Scientist: The target is a YCII-related domain-containing protein from Methanomicrobiales.

Target sequence: MNPVMRCMSQRLDFISLLRLKRPDFLTTMTPEEEVTMGEHIEYVRNLSALGNIAMSGAAVDGSVGIVIYRVDSADEARRLFYNDPAVIAGIGYPELHQFRIGHLTAS

Starting minibinder sequence: MSEERERILRKVVELFREYRRKYGLKFFSQEGMEASFEFILAIKSGDVEKLEEIVELMSEFADTPEQRELVEILRKLVDKLKS

This is the structural model for those sequences.
Amino acid sequence: MNPVMRCMSQRLDFISLLRLKRPDFLTTMTPEEEVTMGEHIEYVRNLSALGNIAMSGAAVDGSVGIVIYRVDSADEARRLFYNDPAVIAGIGYPELHQFRIGHLTAS
Amino acid sequence: MSEERERILRKVVELFREYRRKYGLKFFSQEGMEASFEFILAIKSGDVEKLEEIVELMSEFADTPEQRELVEILRKLVDKLKS
């Protein structure tokens, strides 16, 4: 098996959810919370460039954000998720689950 | 962070809060919301080149008078940081 095929065949998907603790968060953010959101966006973009993000997005009302991590192990998924600046800041209730994508339509 | 950058950062945070409250969360597209967060981070880091890039990106997506108004306010604030 060539190295590229070996890498692709062993990756797992994990869905993370971060449900905001404060329902009016997006209209009441402090300067520090706004900075944290910028750091979160940068963190996700950096991981996406490394091939570790299958998808990311958020409910339009800001109630929940999701990131689907593409990783080699559950330990790696936990490491990436719990190192997210938004998670560290404690702005929401974190959840992480191994995930199987059933359908994905190119936009 | 300089006192001037701190002042501008707080001003922009309040500006974004006012627009979100006045016009609702749909005022910003997903790209616009992310750009607004990146703008705040760029102020804190003092990255004027990035600030200019973000303002021009937001200008390209501004479809309403209110969005264009916000972009022009941000452009003027970036100009202050350049001088």

All structures here are modelled, and every effect on binding is a prediction, not a measurement.

Does K44→S in the binder favour binding or disfavour it?

Colleague: Neither, the predictions suggest. The binder's K44, in helix 2, rests against target V35, and serine keeps that contact, so the long, charged side chain seems dispensable. Binder R20 also gains a hydrogen bond to the backbone of target L26, but with no clear benefit overall, K44 stays.

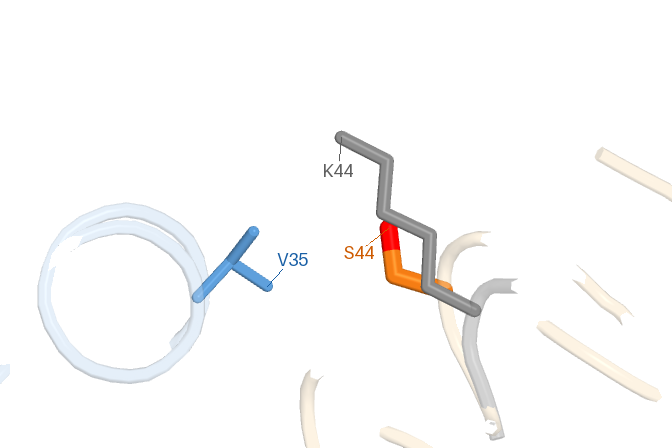
K44→S beside target V35, with the old side chain in gray, the new one in orange and target residues in blue. Only one of the repeated predictions is pictured each time, with dashes for its possible hydrogen bonds; the discussion ignores those that don't recur across predictions.

Scientist: What is the expected binding outcome of L41→R?

Colleague: Probably much diminished binding. Leucine on helix 2 lies against target G38 and E39. Arginine keeps both contacts and adds a salt bridge to target E42. Since glycine leaves the target's backbone exposed, a compact nonpolar side chain may cover this spot better than a flexible, charged one. L41 is retained.

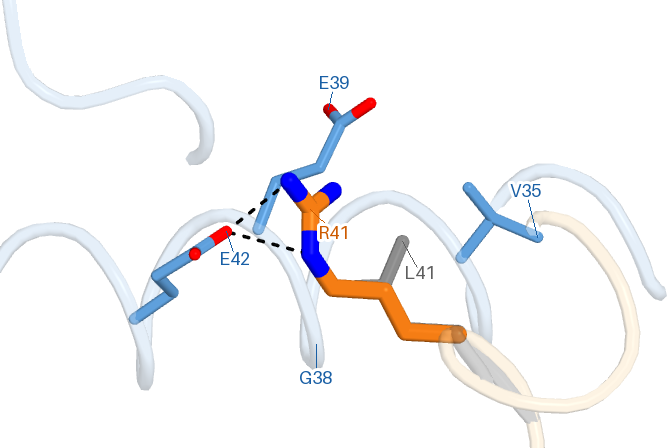
L41→R with target V35, G38, E39 and E42.

Scientist: What's the effect on binding of V13→E, R17→F and F37→M together?

Colleague: Negative, and the predicted loss is large. In helix 1, V13 touches target P31 and E34, while R17 grazes target T27, T28 and M29. In helix 2, F37 nestles among target M29, E34, M37 and I41. The variant cannot be placed reliably on the target and is dropped. A glutamate near target E34 might be repelled, but no single substitution can be blamed.

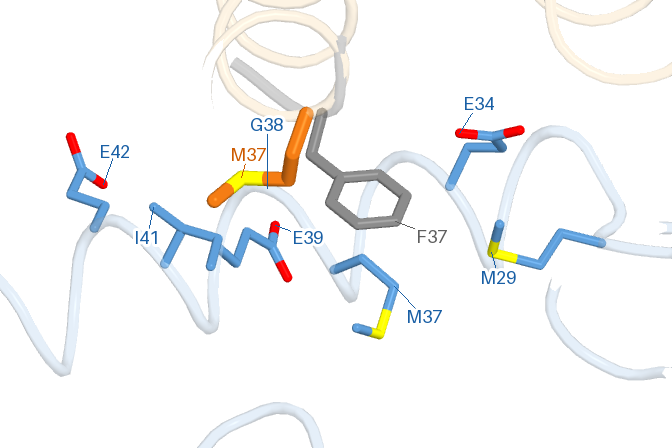
F37→M laid onto the earlier design's pose, near target M29, E34, M37 and I41.

Scientist: Which direction does affinity move with S45→K?

Colleague: Upward, by prediction. Serine at this helix 2 position has no lasting contact with the target, whereas lysine forms a salt bridge with target E42. Its length and positive charge probably let it reach that acid without sacrificing existing packing. This variant becomes the working design.

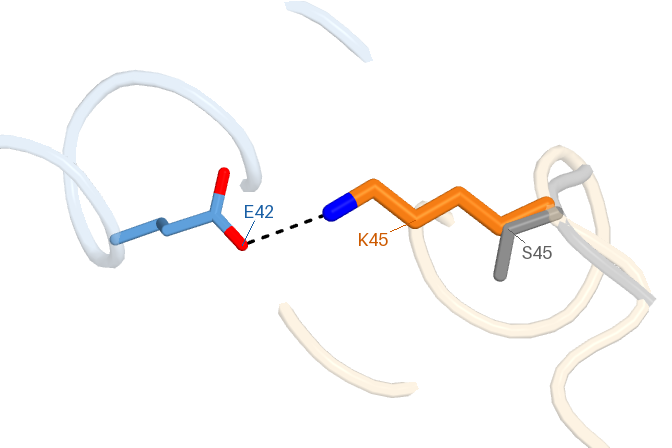
S45→K beside target E42.

Scientist: Does the L41→A variant lose affinity for the target?

Colleague: Yes, a great deal of predicted affinity is lost. In the working design, L41 spans target G38, E39 and E42, but alanine reaches only G38. Taken with the arginine result, this suggests that the site needs both bulk and nonpolar character. Leucine stays.

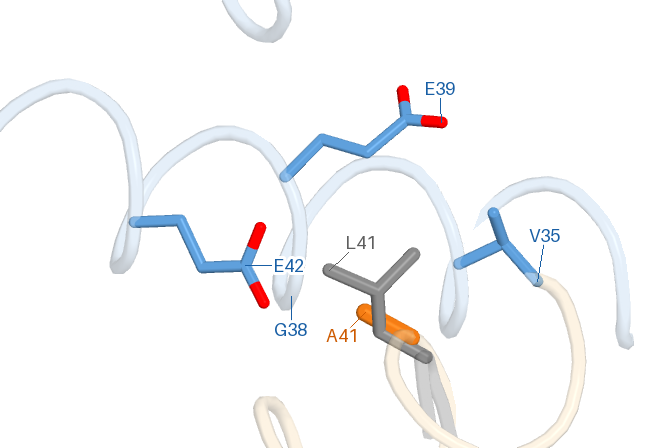
L41→A with target V35, G38, E39 and E42.

Scientist: Do L9→I, V13→R and L25→K together favour binding or disfavour it?

Colleague: They strongly disfavour it in the model. Position 9 in helix 1 loses its faint touch on target P31 and V35, and loop position 25 loses its hold on target L26 and D61. R13 keeps valine's contacts, adding a hydrogen bond to the backbone of target M29 and a salt bridge to target E34. However, binder R20 loses its own bridge to that glutamate, and binder I40 comes away from target E34 and V35. The new polar contacts may come at the expense of the surrounding fit, and none of the three is kept.

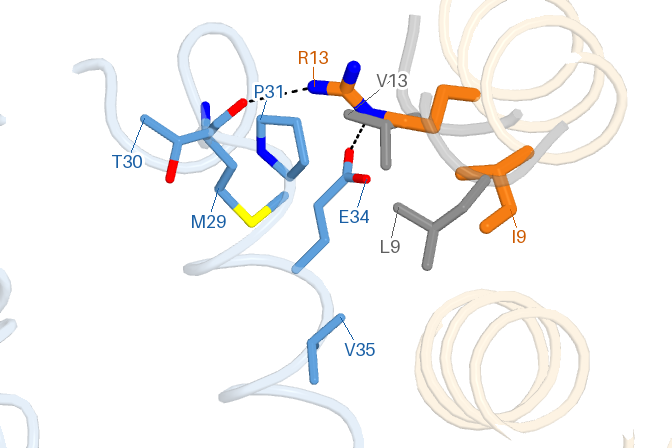
V13→R and L9→I with target M29, P31, E34 and V35.

Scientist: What binding outcome is expected from I40→Y?

Colleague: Probably far weaker binding. Isoleucine on helix 2 sits against target E34 and V35, and with tyrosine there is no dependable bound arrangement. The ring may be too large for the space, though there are no new contacts to confirm that. The working design keeps I40.

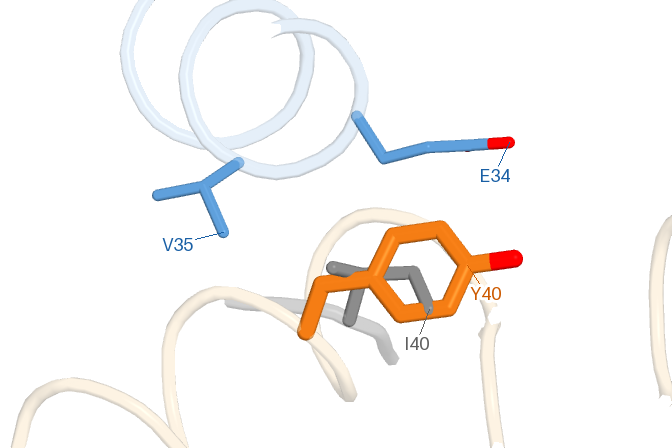
I40→Y beside target E34 and V35.

Scientist: What's the effect of F16→Y, L25→F and E34→D?

Colleague: Negative, with a steep fall in predicted binding. F16 in helix 1 only brushes target E34, and L25 lies against target L26 and D61. The binder's own E34, in helix 2, touches target I41 and pairs with target R45. The shorter aspartate might struggle to reach that arginine, but the variant's placement is too uncertain to identify a cause. It is set aside.

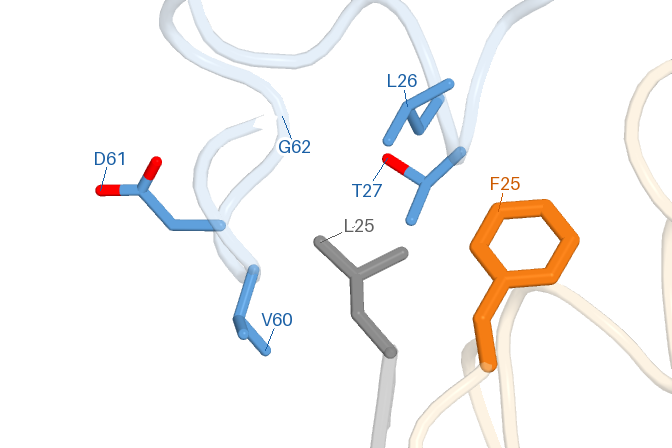
L25→F laid onto the earlier design's pose, near target L26, T27, V60 and D61.

Scientist: Which way does affinity move with R21→L, F37→L and K45→Y?

Colleague: Downward, as computed. In helix 1, position 21 goes from resting on target T27 to skimming it. L37 keeps target M37 and I41 but no longer reaches M29 or E34. Y45 trades the salt bridge with target E42 for a hydrogen bond to target E39. Binder L25 picks up target T27, apparently too little to offset these losses, so the working design is unchanged.

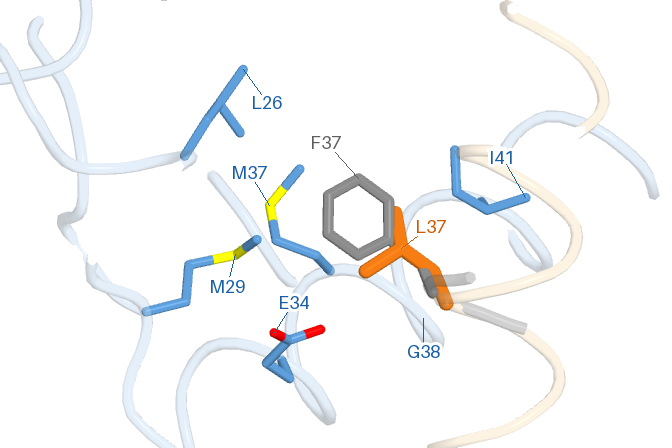
F37→L among target L26, M29, E34, M37 and I41.

Scientist: Does the L25→V variant lose affinity?

Colleague: No, predicted affinity is about the same. The smaller valine still meets target L26 but gives up target D61, suggesting that the nonpolar contact is the more useful one for this loop. Without a gain, L25 remains.

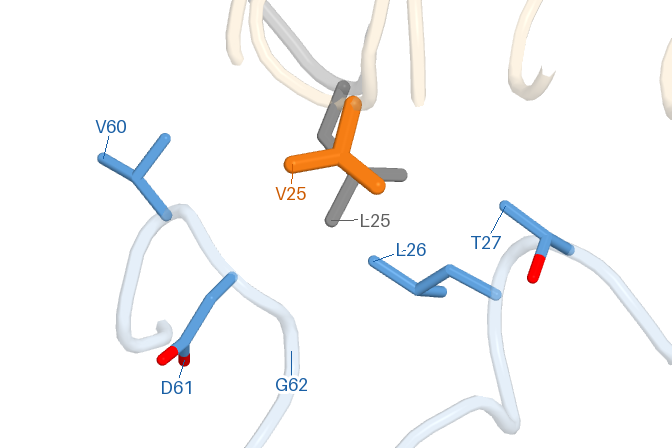
L25→V with target L26, T27, V60 and D61.

Scientist: Is binding favoured or disfavoured by E38→Y?

Colleague: Heavily disfavoured, according to the prediction. Glutamate on helix 2 touches target I41 and forms a salt bridge with target R45. Tyrosine loses the bridge and lies across target I41, E42 and R45. The lost charge pair or an awkward fit of the ring could matter, but the contacts alone don't explain so large a drop. Tyrosine is not adopted.

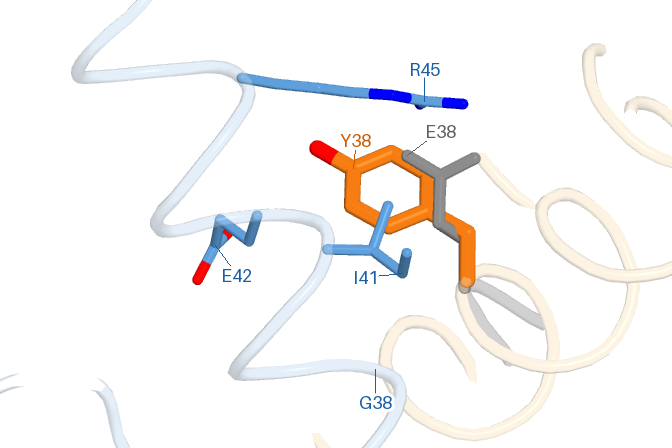
E38→Y with target G38, I41, E42 and R45.

Scientist: What is the expected outcome of E34→M in the binder?

Colleague: Probably diminished binding. Methionine preserves the contact with target I41 but, being uncharged, cannot form the salt bridge with target R45. That pairing appears to be useful from this position, and the binder keeps E34.

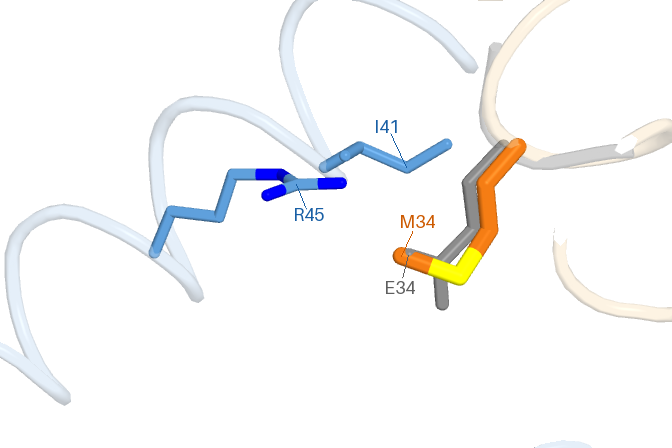
Binder E34→M beside target I41 and R45.

Scientist: How do L9→I, F37→R and K45→N affect binding?

Colleague: Negatively, by a wide predicted margin. I9 retains only a glancing contact with target P31. R37 meets target M37 and I41 but loses M29 and E34. N45 gives up the salt bridge to target E42, and binder L41 also loses touch with that residue. Placing a charge among nonpolar side chains may be costly, although its share can't be separated from the rest. All three are discarded.

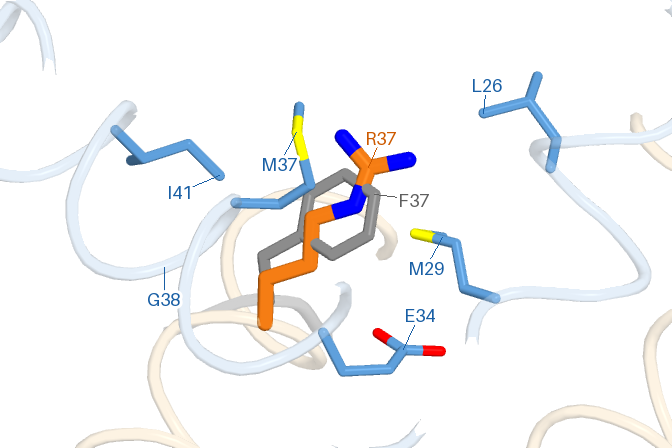
F37→R among target L26, M29, E34, M37 and I41.

Scientist: Where does affinity go with R20→F, E38→Q and L41→E?

Colleague: Sharply downward in the predictions. These replace the binder residues that bridge to target E34 and R45, along with the leucine covering target G38, E39 and E42. No trustworthy complex emerges. Removing a positive charge and adding a glutamate opposite an acidic helix plausibly hurts, but that is an inference from the old contacts. The working design stands.

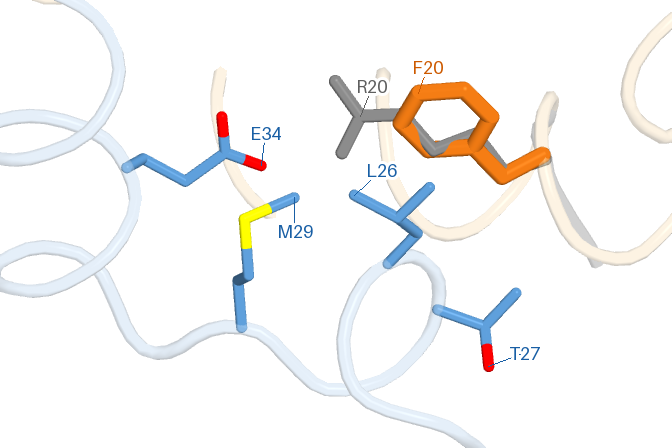
R20→F laid onto the earlier design's pose, near target L26, T27, M29 and E34.

Scientist: Does the R21→K variant lose affinity?

Colleague: No, modelled affinity is essentially preserved. Lysine, also long and positive, leans on target T27 as arginine does. Binder M33 gains contact with target L26, and binder E38 settles against target R45, without an evident advantage. R21 stays.

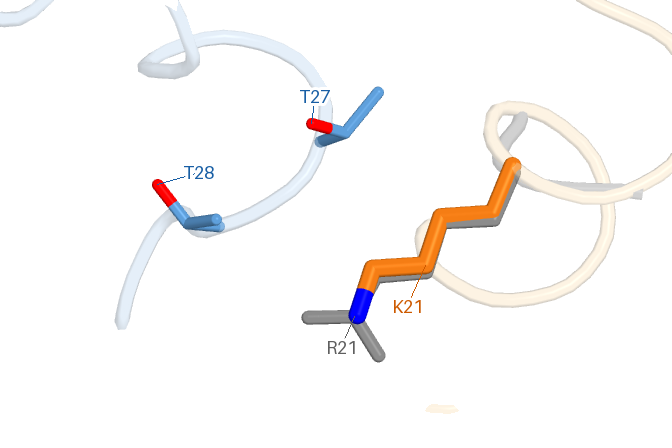
R21→K beside target T27 and T28.

Scientist: Does E38→L favour binding or disfavour it?

Colleague: It is predicted to favour it. Leucine gives up the salt bridge and lies against target I41, E42 and R45, the same residues tyrosine touches. Losing the bridge therefore can't by itself explain tyrosine's result. Shape is a likelier reason: the smaller leucine may fit better against target I41 and the hydrocarbon stems of its charged neighbours. L38 joins K45 in the working design.

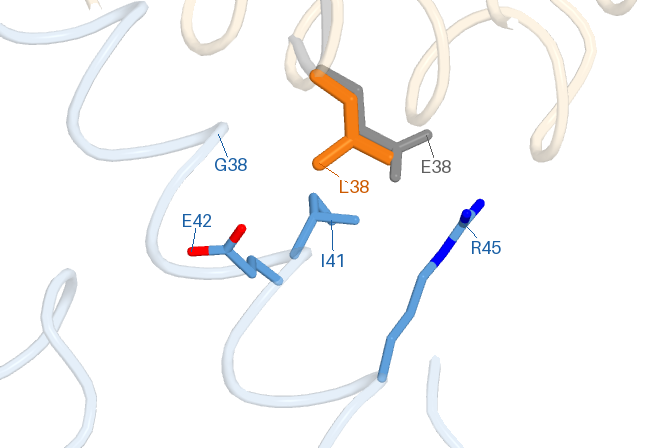
E38→L with target G38, I41, E42 and R45.

Scientist: What is the expected binding outcome of V13→A, F37→W and I40→V?

Colleague: Probably improved binding. Tryptophan keeps phenylalanine's contacts with target M29, E34, M37 and I41, extends to target L26, and hydrogen-bonds to target E34, which phenylalanine's ring cannot do. A13 still touches target P31 and E34, and V40 still touches target E34 and V35. Binder L9 now rests on target V35, while binder R10 meets target P31 and forms a salt bridge with target E32. The two smaller side chains may make room for the larger ring, but the gain belongs to the set, and all three are kept.

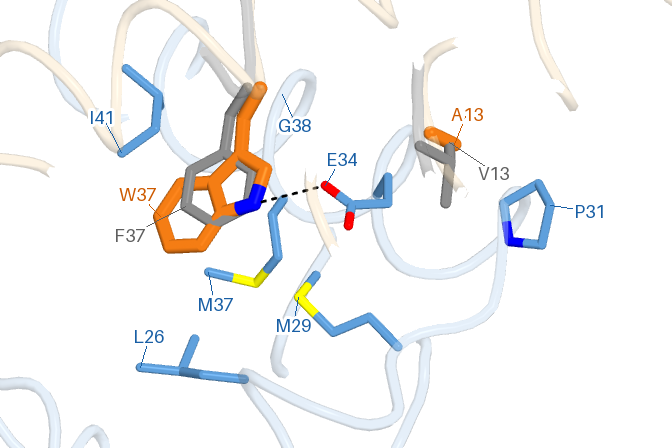
F37→W and V13→A with target L26, M29, P31, E34, M37 and I41.

Scientist: Which design is best overall?

Colleague: The one carrying V13→A, F37→W, E38→L, I40→V and S45→K. It is predicted to bind far better than the starting design, with a confidently modelled interface.

Final sequence: MSEERERILRKVAELFREYRRKYGLKFFSQEGMEASWLFVLAIKKGDVEKLEEIVELMSEFADTPEQRELVEILRKLVDKLKS

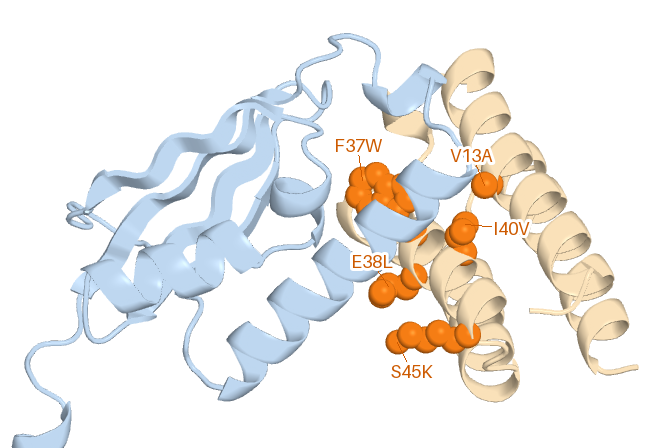
The whole final complex, with the target in pale blue, the binder in pale orange and side chains that differ from the start as orange spheres.

Scientist: So what does this target want from a binder?

Colleague: The predictions favour a nonpolar centre on binder helix 2. That means a large aromatic at 37 against target M29, M37 and I41, leucine at 38 beside target I41, and leucine at 41 over target G38. In the best design, tryptophan at 37 comes with small side chains at 13 and 40.

Around that centre, they favour complementary charges: binder K45 with target E42, and binder E34 with target R45. Binder R20 and R10 pair with target E34 and E32, though neither is tested alone. There is some latitude at the edges, where the binder tolerates lysine at 21, valine at 25 or serine at 44.

They argue against tyrosine at binder positions 38 and 40, arginine or alanine at 41, and methionine at 34. Variants without an aromatic at 37 also fare worse, though always alongside other substitutions. An extra salt bridge appears worthwhile when it leaves the nonpolar centre intact, as lysine at 45 does.